A binder for this site on the flagellar secretion chaperone FliS faces a mixed chemical problem. Hydrophobic side chains lie beside glycines that leave the helix backbone exposed, while an arginine and acidic loop residues add charge. All structures and outcomes described here came from computational prediction, and none was tested experimentally.

The target sequence: MNVAKGAQQYAQMNKQTGVESANPHQLIGMLYQGALDNLQQAIGCIDRNDFEGRGRHLGRVITILGGLQGFLDHEKGGEIAKNLDSLYDYMSVRLFDASKEHDKAPVEEVIGLLKEIKAGWDGIADQARQIYTPESNAMSE

The starting nanobody: QLQLVESGGGLVQAGGSMRLSCAASRNVIFYRVGWHRQAPGKQRELVAKIVGGRIKYADSVKGRFTISRDNTKNTVYLQMNSLKVEDTAVYYCAADDLVEDETYWGQGTQVTVSS

Predicted structure:
């Protein structure tokens, strides 16, 4: 059993105890991964000329980006939250352009950006929780 | 399975006010929650939605309706002021699980605005 599986099991145990919501770090990380998964599916759809599938997956990512924007805590996150908000807007525009122009280059750009954000998110977990706020049921650190 | 239960609907005179409530079976902080409505013979339409600190309203209700939430009660509200006959509809609470890509719906509550 590797460390990644152990960490996964630990997260599932915390989900079961007392407070049923995952901690904010876990939930945001799952949104990043969901967005990345859908972007990869969209790349495949573009390669196959599957216009309906491309639209579905890119639309899903734009929805996730909107959620990430909504969850930002600008009071606690300050400049970092402002920069992320602008970056999410940029990514949404790029994906909208991809859906209109059948171009995977914008999708690949957004994949790169989200991978960088997710890597930073995973690497500074305690500090990153300060950027996103659930209103009342945030997990203690 | 997330469950949503609407309440607060009923009959109200035009110009009046009403508050709808949506009780969730668990915490919905990381959901996109909203209100939709469906008038007879029409398609269901978005009224208002909230995701974290971001709120959006349909143009037809801006300035008259306010969406809010109380996370300690797992409840979402729709305050409806200056009601018009055109606001008559069944109002539905919806919650979008952005991680699982699923939408949960309540059963709806009837709002009838009489002239």
């Amino acid at each position: 059993m590797n460390v990644a599986k152990g960490a996964q099991q630990y997260a599932q145990m915390n989900k079961q105890t007392g407070v049923e919501s995952a901690n904010p770090h876990q939930l945001i990380g799952m949104l990043y991964q969901g967005a990345l998964d859908n972007l990869q599916q969209a790349i495949g759809c573009i390669d196959r000329n599957d216009f309906e599938g491309r639209g579905r997956h890119l639309g899903r990512v734009i929805t996730i980006l909107g959620g990430l924007q909504g969850f930002l805590d600008h009071e606690k996150g300050g400049e970092i939250a402002k920069n992320l908000d602008s970056l999410y807007d940029y990514m949404s525009v790029r994906l909208f352009d991809a859906s209109k122009e059948h171009d995977k280059a914008p999708v690949e750009e957004v994949i790169g950006l989200l991978k960088e954000i997710k890597a930073g998110w995973d690497g500074i977990a305690d500090q990153a929780r300060q950027i996103y706020t659930p209103e009342s049921n945030a997990m203690s650190e | 399975q997330l469950q949503l239960v609407e309440s607060g609907g009923g009959l109200v005179q035009a110009g009046g006010s009403m508050r709808l409530s949506c009780a969730a079976s668990r915490n919905v902080i990381f959901y996109r929650v909203g209100w939709h409505r469906q008038a007879p013979g029409k398609q269901r339409e978005l009224v208002a939605k909230i995701v974290g600190g971001r709120i959006k309203y349909a143009d037809s209700v801006k300035g008259r309706f306010t969406i809010s939430r109380d996370n300690t009660k797992n409840t979402v509200y729709l305050q409806m002021n200056s009601l018009k006959v055109e606001d008559t509809a069944v109002y539905y609470c919806a919650a979008d699980d952005l991680v699982e890509d699923e939408t949960y719906w309540g059963q709806g509550t009837q709002v009838t605005v009489s002239s």

Residues are numbered sequentially along each chain, without an antibody numbering scheme.

## Round 1: position 99

The first edit was V to R at position 99, in the binder's CDR3 loop, where valine rested against target M30 and L31. Set against the starting design, the variant was predicted to bind more weakly. It had no reliable pose, plausibly because a long, charged side chain suited that hydrophobic patch poorly.

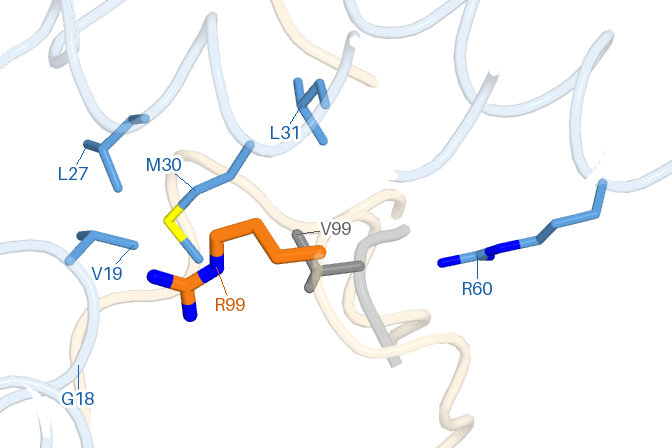
V to R at position 99, with the old side chain gray, the new one orange, and target residues including M30 and L31 blue. Only one of the repeated predictions is pictured each time, with dashes for its possible hydrogen bonds; the description keeps to bonds found in a majority of the models.

## Round 2: position 30

In CDR1, F to W at position 30 enlarged a ring that touched target P24, L27, F71 and P134. The result was likely a poorer binder than the start. Its placement was uncertain, though the indole may have been too bulky.

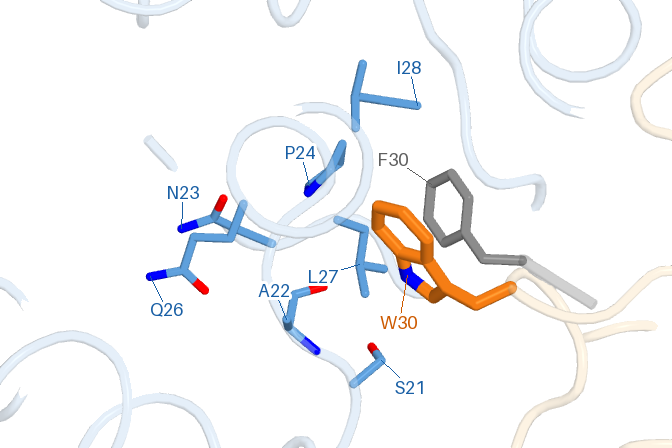
F to W at position 30, overlaid on the earlier pose near target P24 and L27.

## Round 3: position 54

R to T at position 54 replaced a CDR2 arginine lying against target Q69 and G70. Predicted binding was looser than for the start. No dependable pose emerged; perhaps threonine was too short to cover the same surface.

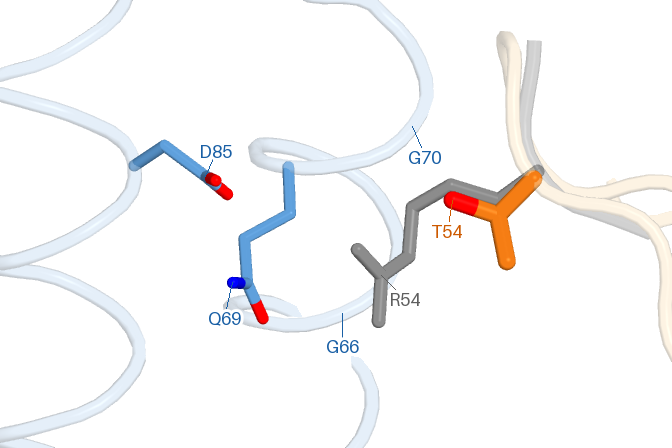
R to T at position 54, overlaid on the earlier pose near target Q69 and G70.

## Round 4: position 30

F to L at position 30 put an aliphatic side chain in place of the ring touching target P24, L27, F71 and P134. Versus the start, this variant was predicted to be the weaker binder. Its contacts could not be assigned, but hydrophobicity alone seemed insufficient here.

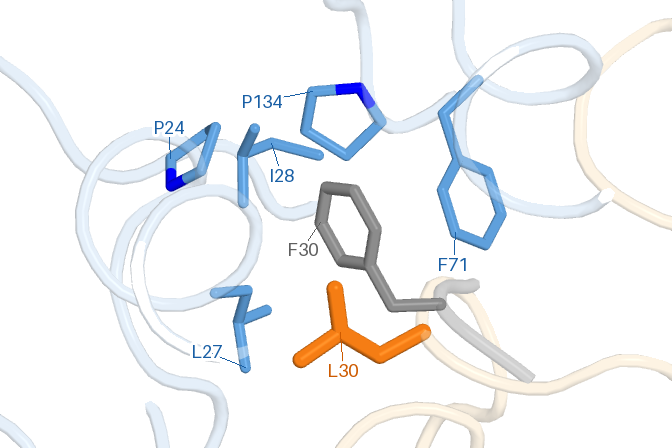
F to L at position 30, overlaid on the earlier pose near target L27 and F71.

## Round 5: position 98

L to F at position 98 changed a CDR3 leucine that contacted target F71 and made a backbone hydrogen bond to target R60. The variant was modelled as a weaker binder than the start. Its pose was unresolved; a rigid ring may have fitted less well than leucine's branched tip.

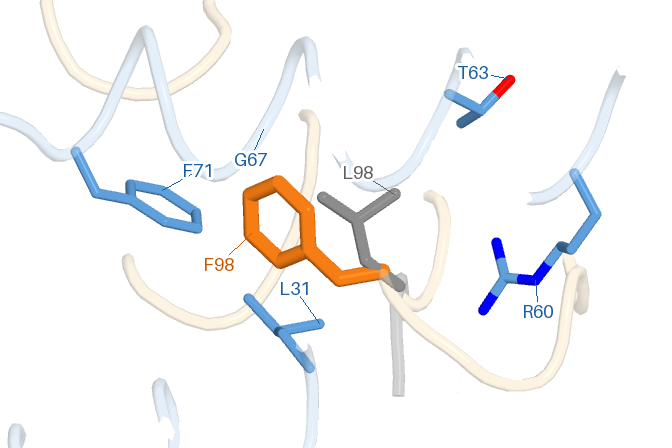
L to F at position 98, overlaid on the earlier pose near target R60 and F71.

## Round 6: position 98

L to H at position 98 exchanged the same leucine, beside target R60 and F71, for a polar ring. This was likely a poorer binder than the start. No trustworthy pose was found, and histidine may have been a poor partner for the nonpolar F71.

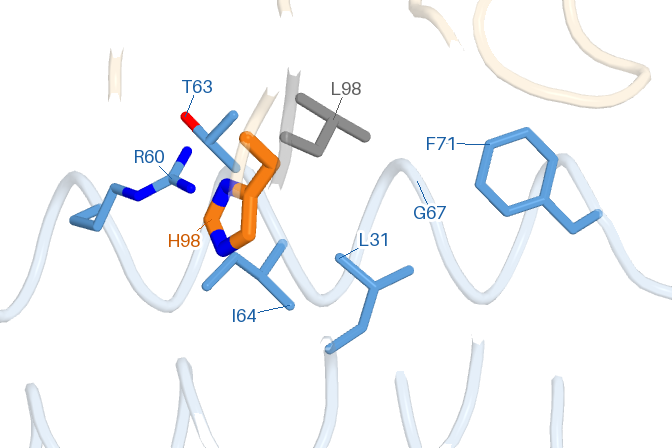
L to H at position 98, overlaid on the earlier pose near target R60 and F71.

## Round 7: position 96

D to H at position 96 replaced a CDR3 aspartate that had no consistent contact with the target. Predicted binding was tighter than for the start, and the edit was kept. The pose shifted, with histidine only grazing target R60 and T63. Such light contact did not explain the gain, which may have come from the repositioning.

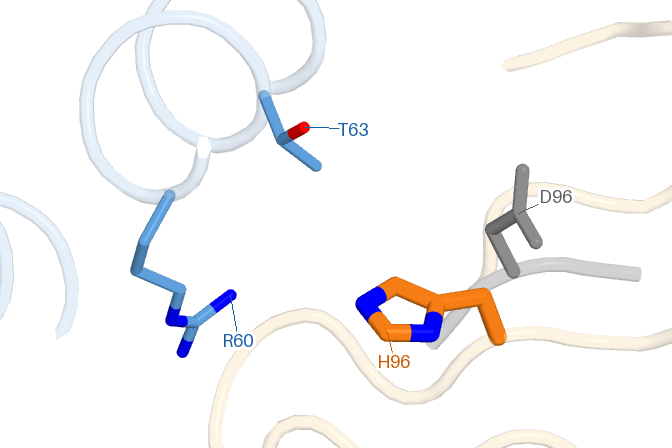
D to H at position 96, with target R60 and T63.

## Round 8: position 27

N to Y at position 27 altered a CDR1 asparagine that had originally touched target N137 but now lacked a steady partner. Versus the best design so far, the variant was predicted to be much the weaker binder. It could not be placed reliably, and the contacts offered no explanation.

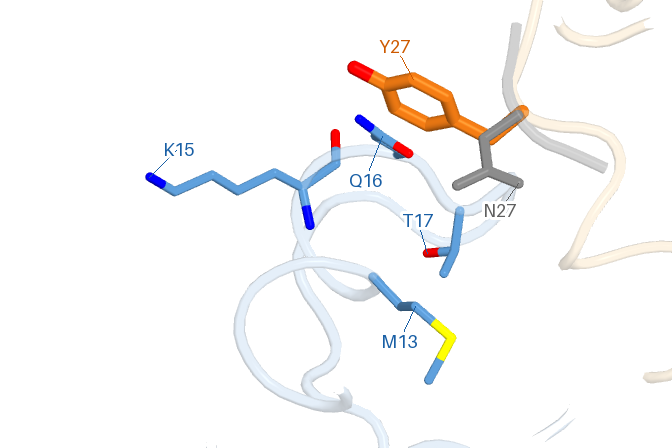
N to Y at position 27, overlaid on the earlier pose near target K15 and Q16.

## Round 9: position 30

F to N at position 30 substituted a small amide for the ring, which now lay against target P24, L27 and F71. The variant was computed to bind more strongly than the best design so far and was carried forward. Asparagine retained only the contact with L27, so added packing was not the reason. A compact polar residue may have let the loop settle more comfortably.

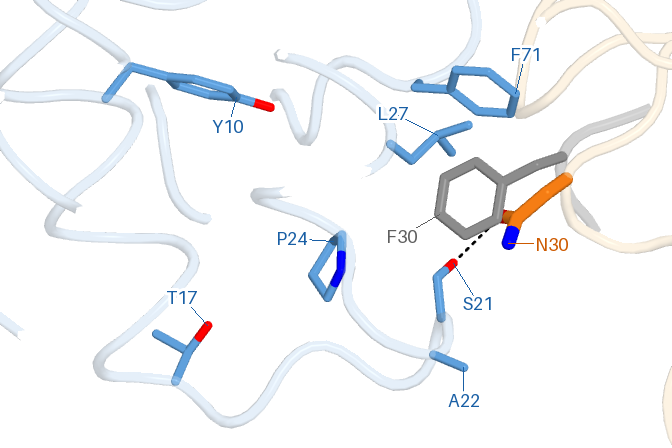
F to N at position 30, with target P24, L27 and F71.

## Round 10: position 52

G to Y at position 52 added a large side chain where a CDR2 glycine brushed target G70 and F71. The prediction was a far poorer binder than the best design so far. No clear pose remained. Tyrosine may have crowded this close approach, or the loop may have needed glycine's flexibility.

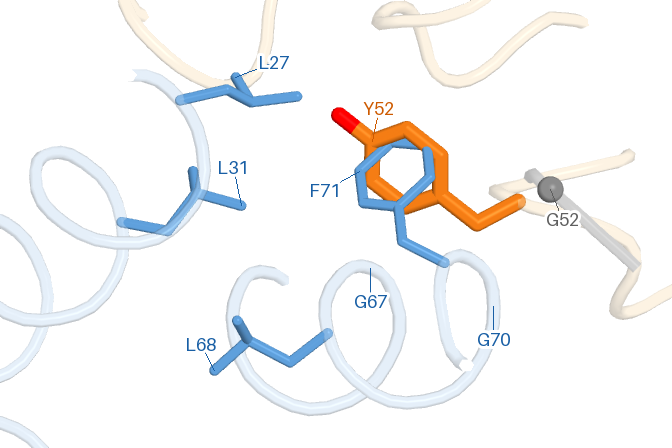
G to Y at position 52, overlaid on the earlier pose near target G70 and F71.

## Round 11: position 98

L to Y at position 98 replaced the leucine that still touched target F71 and shared a backbone hydrogen bond with target R60. Modelled binding was much looser than for the best design so far. The pose was uncertain, but as with phenylalanine and histidine, a ring appeared to be a poor fit.

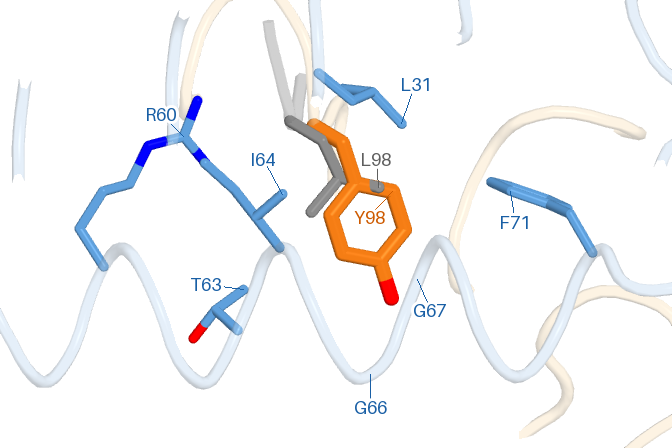
L to Y at position 98, with target R60, T63 and F71.

## Round 12: position 30

N to I at position 30 swapped the amide beside target L27 for a branched hydrocarbon. Versus the best design so far, the variant was expected to bind far more weakly. It gave no credible pose. Asparagine's advantage over every hydrophobic residue tried here suggested that its polarity or backbone preferences mattered.

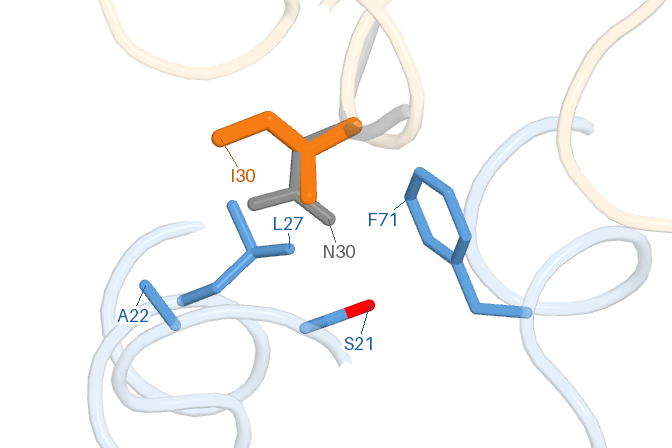
N to I at position 30, overlaid on the earlier pose near target L27 and F71.

## Round 13: position 101

D to Q at position 101 neutralized a CDR3 aspartate that lay against target R60 and formed a salt bridge with it. Set against the best design so far, the variant was predicted to bind more strongly, and the edit was kept.

Glutamine still touched R60, but the salt bridge disappeared, as did the backbone hydrogen bonds from binder L98 and V99 to that arginine. These losses did not account for the gain. Possibly the salt bridge had not repaid the cost of stripping water from the aspartate.

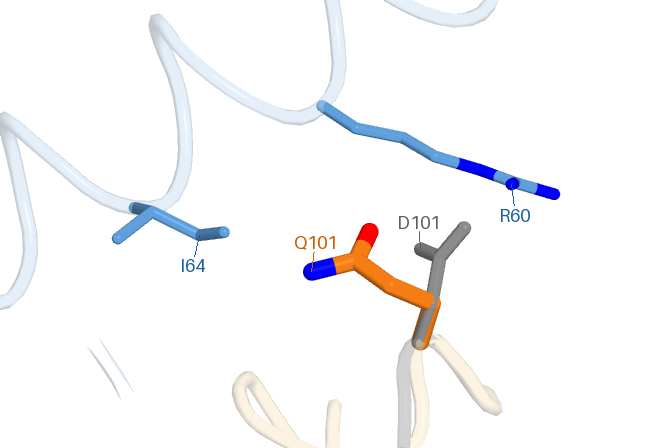
D to Q at position 101, with the old binder overlaid on the new pose near target R60 and I64.

## Round 14: position 98

L to N at position 98 put a polar side chain of similar shape where leucine now met target T63 and F71. This was likely a much poorer binder than the best design so far. Its contacts were unresolved, but the result suggested that leucine's nonpolar character mattered along with its shape.

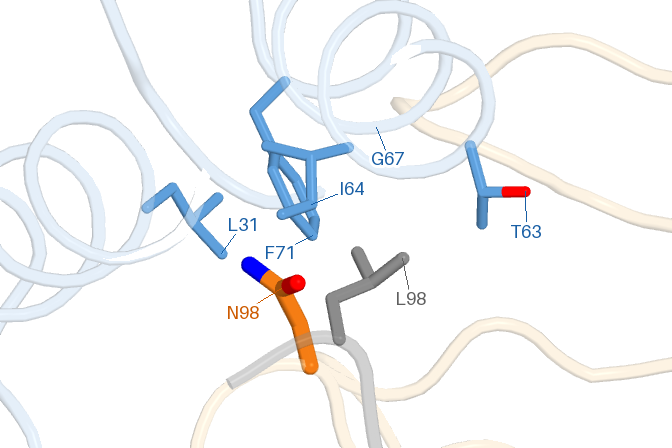
L to N at position 98, overlaid on the earlier pose near target T63 and F71.

## Round 15: position 32

R to L at position 32 replaced a CDR1 arginine in glancing contact with target T63. Computed binding was tighter than for the best design so far, and the edit was retained. Leucine touched T63 just as lightly, leaving the cause unclear. Removing a positive charge in the neighborhood of target R60 may have helped.

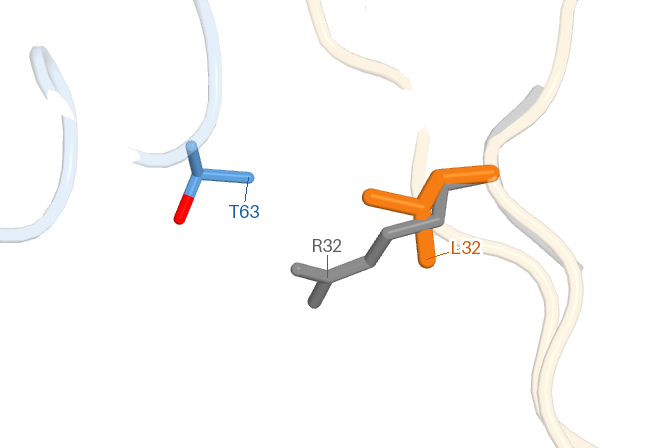
R to L at position 32, with target T63.

## Round 16: position 97

D to Y at position 97 changed a CDR3 aspartate resting on target V19. Versus the best design so far, the variant was predicted to be much the weaker binder. Tyrosine still touched V19, but the pose moved. Binder R54 gained a hydrogen bond to target Q69, while binder N30 and V99 lost contact with V19. The lost packing may have outweighed the new bond.

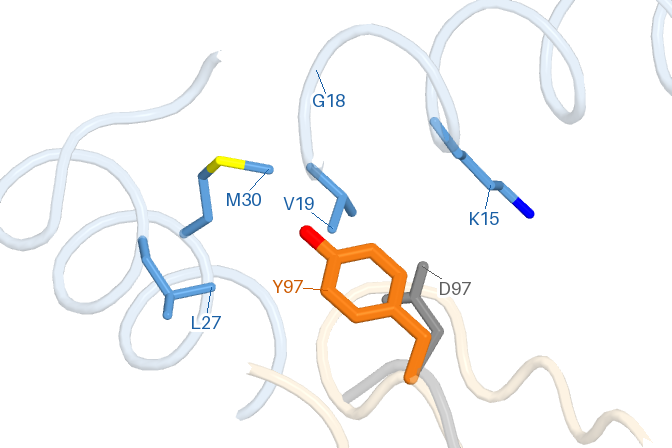
D to Y at position 97, with target V19, L27 and M30.

## What the predictions favored

The best design overall came from round 15 and was predicted to bind far better than the start. It combined F to N at position 30, R to L at position 32, D to H at position 96 and D to Q at position 101.

Its sequence: QLQLVESGGGLVQAGGSMRLSCAASRNVINYLVGWHRQAPGKQRELVAKIVGGRIKYADSVKGRFTISRDNTKNTVYLQMNSLKVEDTAVYYCAAHDLVEQETYWGQGTQVTVSS

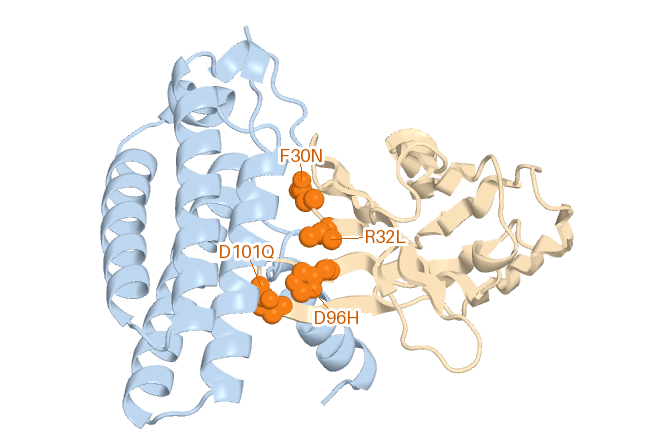
The final complex, with the target pale blue, the binder pale orange, and side chains that differ from the start as orange spheres.

In this confidently modelled interface, binder N30, Y31, D97 and V99 gathered around target V19. Binder L98, V99 and Q101 met target T63, M30 and R60, respectively. In CDR2, V51 covered target G67 and F71, G53 made a backbone-to-backbone hydrogen bond with target G70, and R54 lay along target Q69 and G70. In CDR1, R26 formed a salt bridge with target E20 and I29 touched target E135, while N30 contacted target L27 and hydrogen-bonded to the E135 backbone.

The predictions favored modest aliphatic side chains at binder positions 98 and 99, a small amide at 30, glycine at 52 and a long arginine at 54. Near target R60 and T63, they preferred leucine at 32, histidine at 96 and glutamine at 101 to the original charged residues. They argued against rings or polar groups at 98, arginine at 99, hydrophobic residues at 30, and tyrosine at 27, 52 or 97.